# Mutating a minibinder against a chagasin domain-containing protein

The target is a proteinase inhibitor I42 chagasin domain-containing protein from a Chitinophagaceae bacterium.

Target sequence: MKLFLYLSAGFLFILSSFAGPSRHHPVNAGECQNSDFVSISPTSLRAGDATRITIKFRNNGTCVWKKGTVKLYAAMIYKPDRAQWTDGIKRKFGLVDDFPGYVITSDVPVNRDATFSFVVDAFPSAGKYTIKYQLIKKPGVDDFFGEEKRVNFEVKQ

Starting binder sequence: MKKGVRVQITEEELHEFVDKYPEAEFPPSRDENGELMFRVRVKLESGKYQYYNLYVNEKDEFSLKLL

Predicted complex (target, then binder):
């Protein structure tokens, strides 16, 4: 009994010494719904072209994400120019509710990735666009969870 | 602005609204009547979000509805 306690204490001290790097995902052991951003591509786009975007989030929570219950939230939040924000709204990024690529279509087990794939067909003008991505549980209003990721898209003429 | 009341706004008024750093959700959604709109949220000083539907028609006329 006492020898095991010494070994555990020594191990814990070593882990404490390595608490240097900042982590993107929260250390929220026991949270049912949680996520890490994994990847997005592409982020260099051409104005007026249709481009397929692929985004991955990892289930780092303790619960399976049930199909149809997790959606990708995307919001345009940073523009160097008000006119670009307003122009984006006027152009309508031209699609309906529940794009097939904005909701999970199968269960996502713990430690597996959800892939969201959709076509973007109207950044109306060249410039830099910042879109915030995060997952949201549906149905519900403020049921956001996991890592919030801000992505800078470069849109060329 | 009264909750649940849809108000037509000018483009200048929309620019003033943009100064509150709103987050416009992509893609646009359909409201309870099937009308295409952007869900928009503004973070208040309290830390809570205030939600709006932002409507834009084919004539580039804007309206907001506070939820």

All structures and outcomes described here are computational predictions, and none has been confirmed by experiment.

## Round 1: P28A/S29A

The P28A/S29A variant is predicted to bind more tightly than the starting design and becomes the parent sequence. In the binder's first strand, P28 only grazes target F93, L95 and V96, whereas A28 packs against L95. Position 29 gives up a faint contact with target D97.

The pose also shifts. Binder E11, L14 and H15 gain contacts with the target helix at W85 and T86, while binder E23 and A24 lose contacts. Removing the proline may permit this reseating, although neither mutation is tested alone.

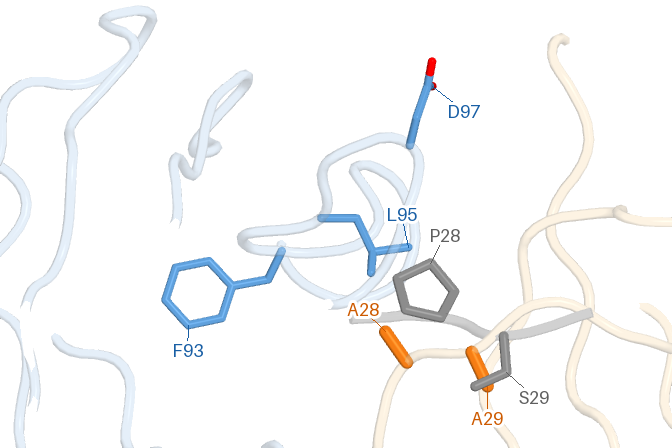
P28A/S29A near target F93, L95 and D97, with old side chains in gray, new ones in orange and target residues in blue. Only one of the repeated predictions is pictured each time, with dashes for its possible hydrogen bonds; the text follows the consensus of the predictions, so the two can differ.

## Round 2: E11D/V18E/V56M

E11D/V18E/V56M appears detrimental to predicted binding and is discarded. In the binder helix, the shorter D11 forms a salt bridge with target R82 instead of K90. E18 pairs with target K79, abandoning the valine's packing on Y78 and W85. In the third strand, M56 loses the valine's contacts with target K90 and K92. The pose shifts and further helix contacts disappear, suggesting that the new charge pairs do not repay the lost packing.

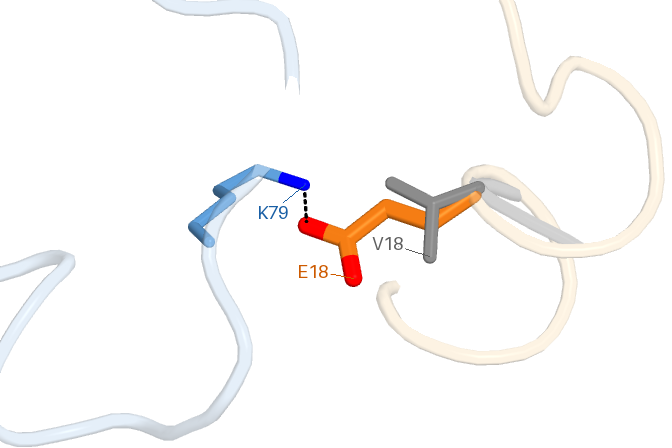
V18E beside target K79, with the old binder laid onto the new pose.

## Round 3: F26Y/A28I/F38V

The modelled effect of F26Y/A28I/F38V is to reduce binding, so the parent sequence stays. In the binder loop, Y26 preserves the phenylalanine's backbone hydrogen bond to target M76 and its packing on M76, W85 and I89. I28 adds a contact with target K92. The evident loss is in the second strand, where F38 lies against target I89 and K92 but the smaller valine scarcely reaches I89. This is a plausible cause, though not an isolated one.

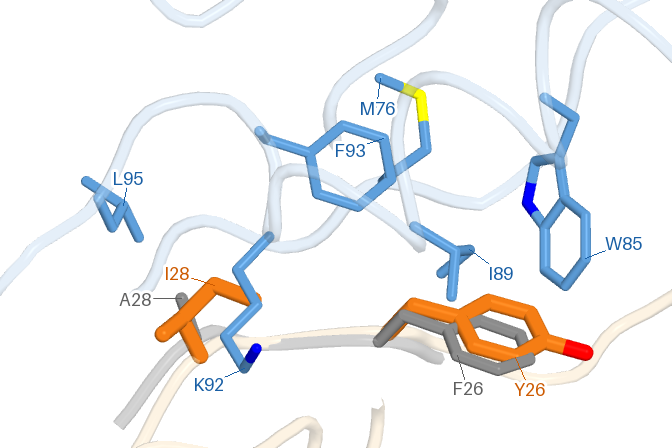
F26Y and A28I among target M76, W85, I89, K92 and L95.

## Round 4: E25A/R41W/V56A

With E25A/R41W/V56A in place, the binder is predicted to fall far short of the parent sequence, which is retained. No reliable pose emerges, so only the former contacts can be read. E25, in the binder loop, hydrogen-bonds to target Y73 and forms a salt bridge with K132; alanine can do neither. R41, in the second strand, also bonds to Y73 and packs on target F144, while V56 rests on target K90. Losing both polar partners of Y73 may be especially costly.

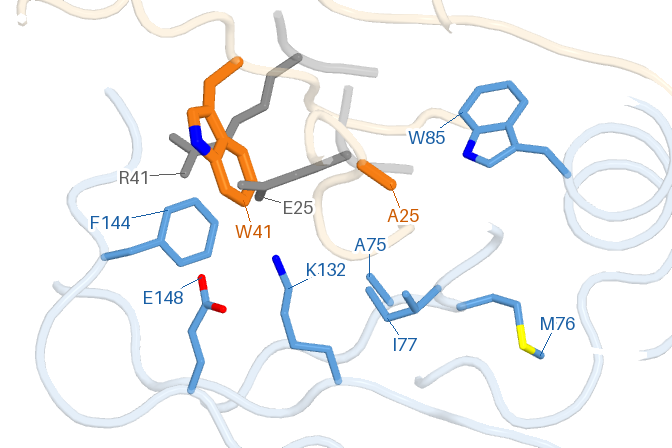
E25A and R41W with target A75, M76, K132 and F144.

## Round 5: E25W/F26L/Y49L

E25W/F26L/Y49L seems to hurt predicted binding severely and is rejected. The complex cannot be modelled with confidence. Tryptophan offers bulk at position 25 but no charge to complement target K132, and leucine removes the ring that lies against target M76, W85 and I89. Y49, in the binder's third strand, only brushes target D142, making the loop mutations the likelier causes.

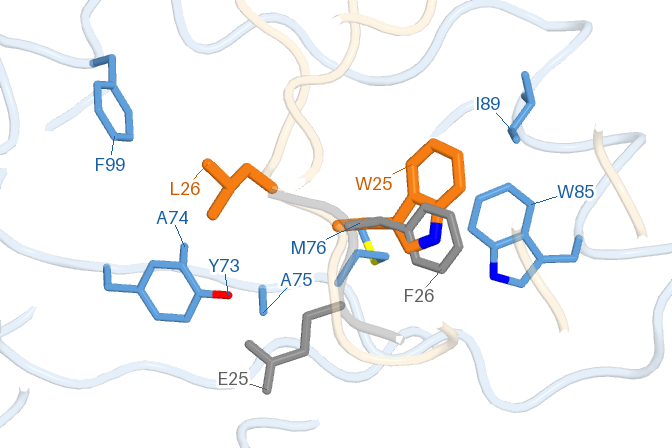
E25W and F26L near target Y73, M76, W85 and I89.

## Round 6: E11N/E25V/P27M

The E11N/E25V/P27M variant is predicted to bind far less tightly than the parent sequence and is set aside. V25 still touches target K132, but without the salt bridge or the hydrogen bond to Y73. Neutral N11 likewise loses the salt bridge to target K90. In the loop, M27 keeps the proline's contact with target Y73 and trades A75 for F144, while binder F26 loses its packing on target M76. Nonpolar contact seems a poor substitute for the charge pairs.

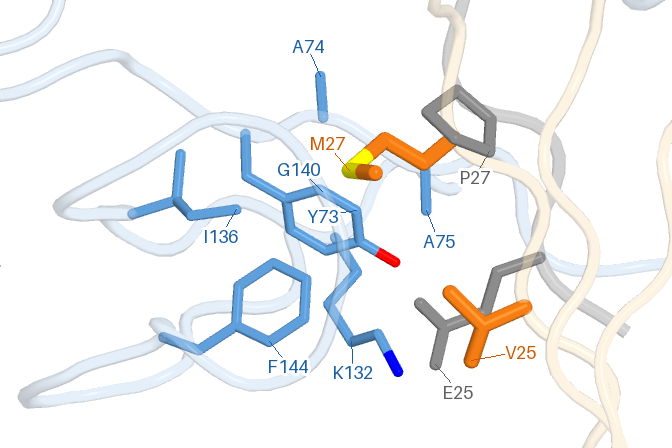
P27M and E25V with target Y73, A75, K132 and F144.

## Round 7: E25M/L36E/F62S

E25M/L36E/F62S appears strongly detrimental to computed binding and is not kept. The placement of the binder is uncertain. Methionine approximates the length of E25 but lacks its carboxylate. L36 and F62, in the binder's second and fourth strands, normally pack on target K92 and K90, respectively. Lysine has a long hydrocarbon stem, which probably suits these nonpolar residues better than it suits glutamate or serine.

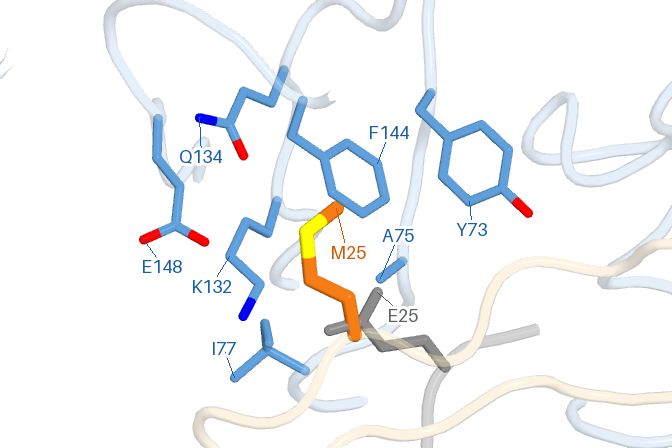
E25M near target Y73, A75, I77 and K132.

## Round 8: E25L/R30Y

E25L/R30Y sharply reduces predicted binding, and the parent sequence stands. With no dependable pose, the explanation rests on what is removed. Leucine cannot pair with target K132, and tyrosine cannot reproduce the salt bridges from R30, in the binder's first strand, to target D97 and D98. Either loss could contribute.

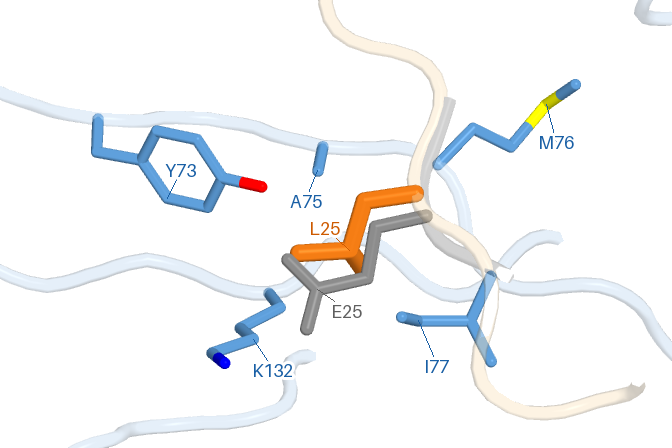
E25L near target Y73 and K132, with the variant laid onto the earlier design's pose.

## Round 9: H15Q/E25S/L36I

Carrying H15Q/E25S/L36I, the binder is expected to underperform the parent sequence by a wide margin and is dropped. Its pose is unresolved. H15, in the binder helix, normally packs on target R82 and hydrogen-bonds to T86, and L36 rests on target K92. Glutamine and isoleucine could in principle fill similar roles. Serine is polar but short and neutral, so a hydroxyl at position 25 may be insufficient to engage target Y73 and K132.

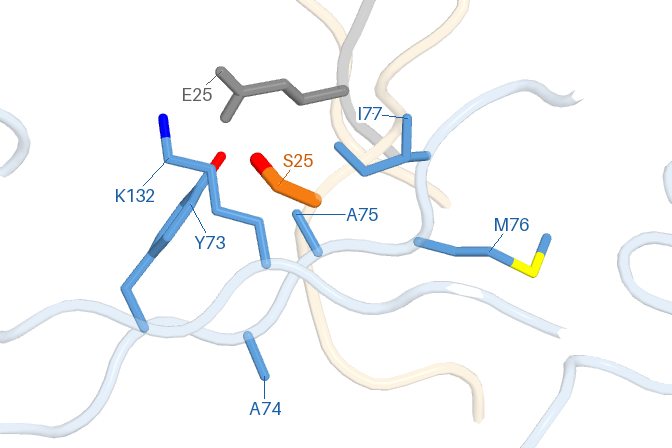
E25S near target Y73, A75 and K132, with the variant laid onto the earlier design's pose.

## Round 10: V18L/E25L/L54Y

V18L/E25L/L54Y seems to weaken modelled binding greatly and is not adopted. The model finds no convincing arrangement. Leucine adds bulk where V18 meets target Y78 and W85, and tyrosine enlarges a third-strand residue that only skims target I89. Crowding is possible, but the loss of E25 is shared with the other heavy setbacks so far and offers the simpler interpretation.

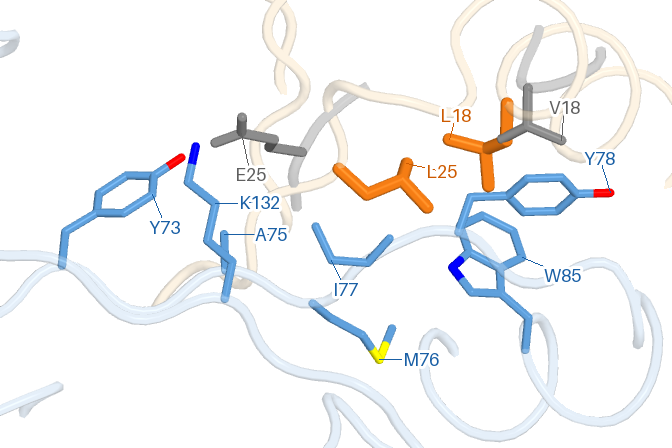
E25L and V18L near target Y73, Y78, W85 and K132, with the variant laid onto the earlier design's pose.

## Round 11: F26I/P27V/F62Y

The F26I/P27V/F62Y variant is predicted to bind much more weakly than the parent sequence and is discarded. Although E25 is intact, no trustworthy pose results. Isoleucine replaces the flat ring at position 26, and valine replaces the proline that packs on target Y73 and A75. Together they may distort the loop that hydrogen-bonds to the backbone of target M76. A cost from the added hydroxyl at position 62, beside target K90, cannot be excluded.

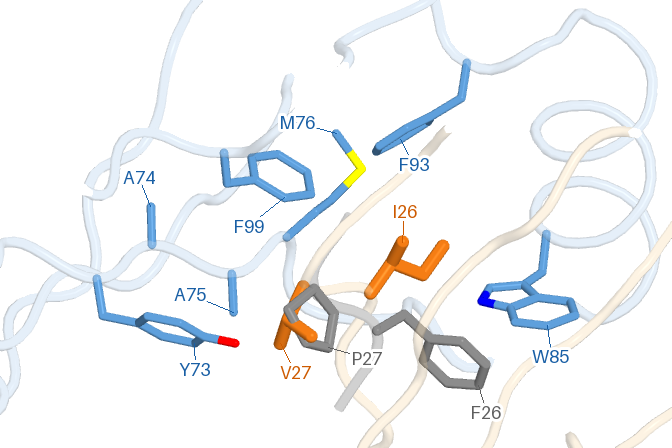
F26I and P27V with target Y73, A75, M76 and W85.

## Round 12: F26N/Y51F

F26N/Y51F appears highly detrimental to predicted binding, leaving the parent sequence unchanged. The binding geometry is again uncertain. Small, polar asparagine is ill suited to the hydrophobic patch formed by target M76, W85 and I89. In the binder's third strand, Y51F removes the hydroxyl that hydrogen-bonds to target D142. The result fits a need for a ring at position 26, although the two effects cannot be separated.

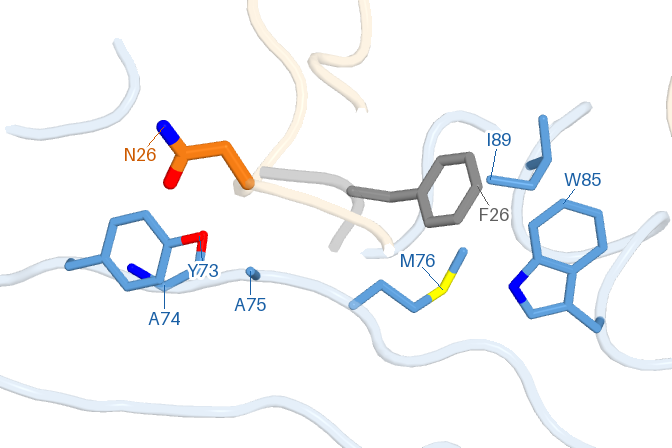
F26N near target M76, W85 and I89, with the variant laid onto the earlier design's pose.

## Round 13: V18A/F26Y/M37G

V18A/F26Y/M37G greatly boosts predicted binding, and the variant becomes the parent sequence. A18 still packs on target Y78 and W85, and neighbouring binder D19 gains packing and a hydrogen bond with Y78. The smaller side chain may let the helix settle closer. Y26 keeps the phenylalanine's contacts, while position 37, in the second strand, has no stable target contact before or after.

The contacts only partly explain so large a gain. F26Y also occurs in the weaker variant of round 3, and no single mutation can be credited.

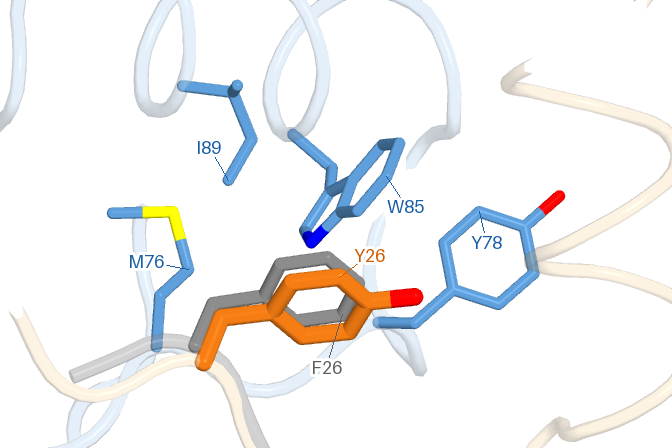
F26Y among target M76, Y78, W85 and I89.

## Round 14: H15Y/V56L/L64G

With H15Y/V56L/L64G in place, the binder is predicted to perform far worse than the new parent sequence and is rejected. Y15 keeps the histidine's contacts with target R82 and T86 and adds W85, and L56 still packs on target K90. Elsewhere, binder E11 loses its packing on target T86, D19 its packing on Y78, and D60 its salt bridge to R91. The larger side chains may disturb the fit. Position 64, in the fourth strand, makes no steady target contact, but glycine could destabilize that strand.

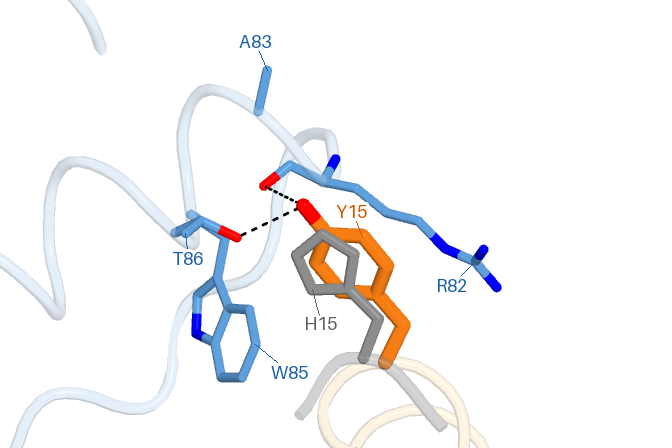
H15Y beside target R82, W85 and T86.

## Round 15: H15Y/L36A/L64G

H15Y/L36A/L64G seems to hurt computed binding and is not carried forward. Y15 again reaches target W85 and bonds to T86. A36 gives up nearly all of the leucine's packing on target K92 and L95, a loss apparently not offset by a salt bridge gained between binder R30 and target D97. The decline is milder than in round 14, suggesting that V56L costs more than L36A in this background.

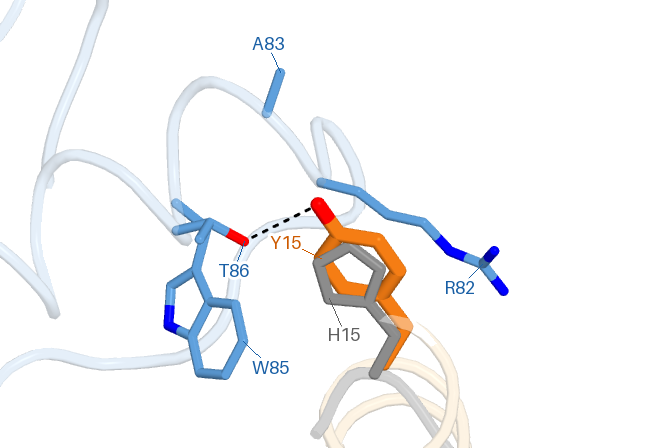
H15Y with target R82, A83, W85 and T86.

## Round 16: H15Y/P27A

The H15Y/P27A variant is predicted to bind less tightly than the parent sequence, which is kept. A27 preserves the proline's packing on target Y73 and A75, though it may leave the loop more flexible. Y15 again adds target W85, while the contacts from binder E11 to target T86 and from binder D60 to target R91 disappear. Since this decline occurs without L64G, tyrosine at position 15 is a reasonable suspect, although it is never tested alone.

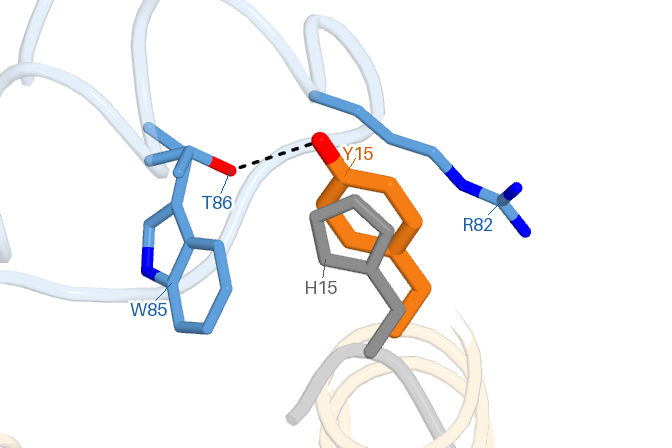
H15Y against target R82, W85 and T86.

## The final design and what the target favors

The best design is that of round 13, which carries V18A/F26Y/P28A/S29A/M37G. It is predicted to bind far better than the starting design, with a confidently modelled interface.

Final binder sequence: MKKGVRVQITEEELHEFADKYPEAEYPAARDENGELGFRVRVKLESGKYQYYNLYVNEKDEFSLKLL

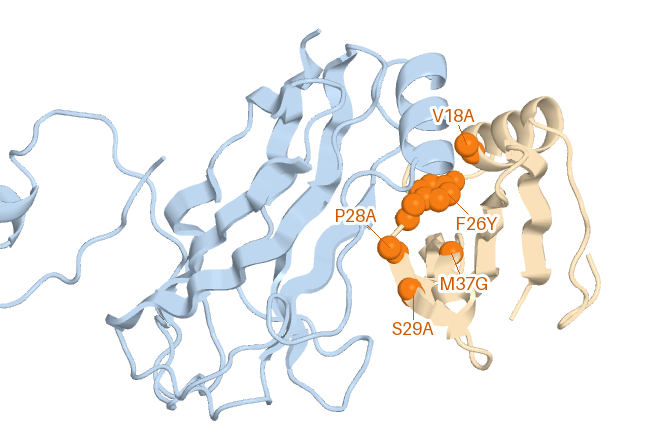
The final complex, with the target in pale blue, the binder in pale orange and side chains that differ from the start as orange spheres.

The predictions favor a binder loop with glutamate at position 25, facing target Y73 and K132, and an aromatic ring at 26, against target M76, W85 and I89. Every replacement of E25 and every nonaromatic residue at 26 accompanies a large predicted loss, though always alongside other mutations. Proline remains the preferred residue at 27, and alanine at 28 suffices to reach target L95.

In the binder helix, the models favor a small nonpolar residue at 18, with D19 engaging target Y78 and R82, H15 bonding to T86 and E11 pairing with K90. In the strands, they favor nonpolar L36, F38, V56 and F62 across target I89, K90, K92 and L95, with binder R41 and Y51 meeting target D142. The predictions argue against removing the charge at 25 or the ring at 26, shrinking 36 or 38, and enlarging 15, 18 or 56.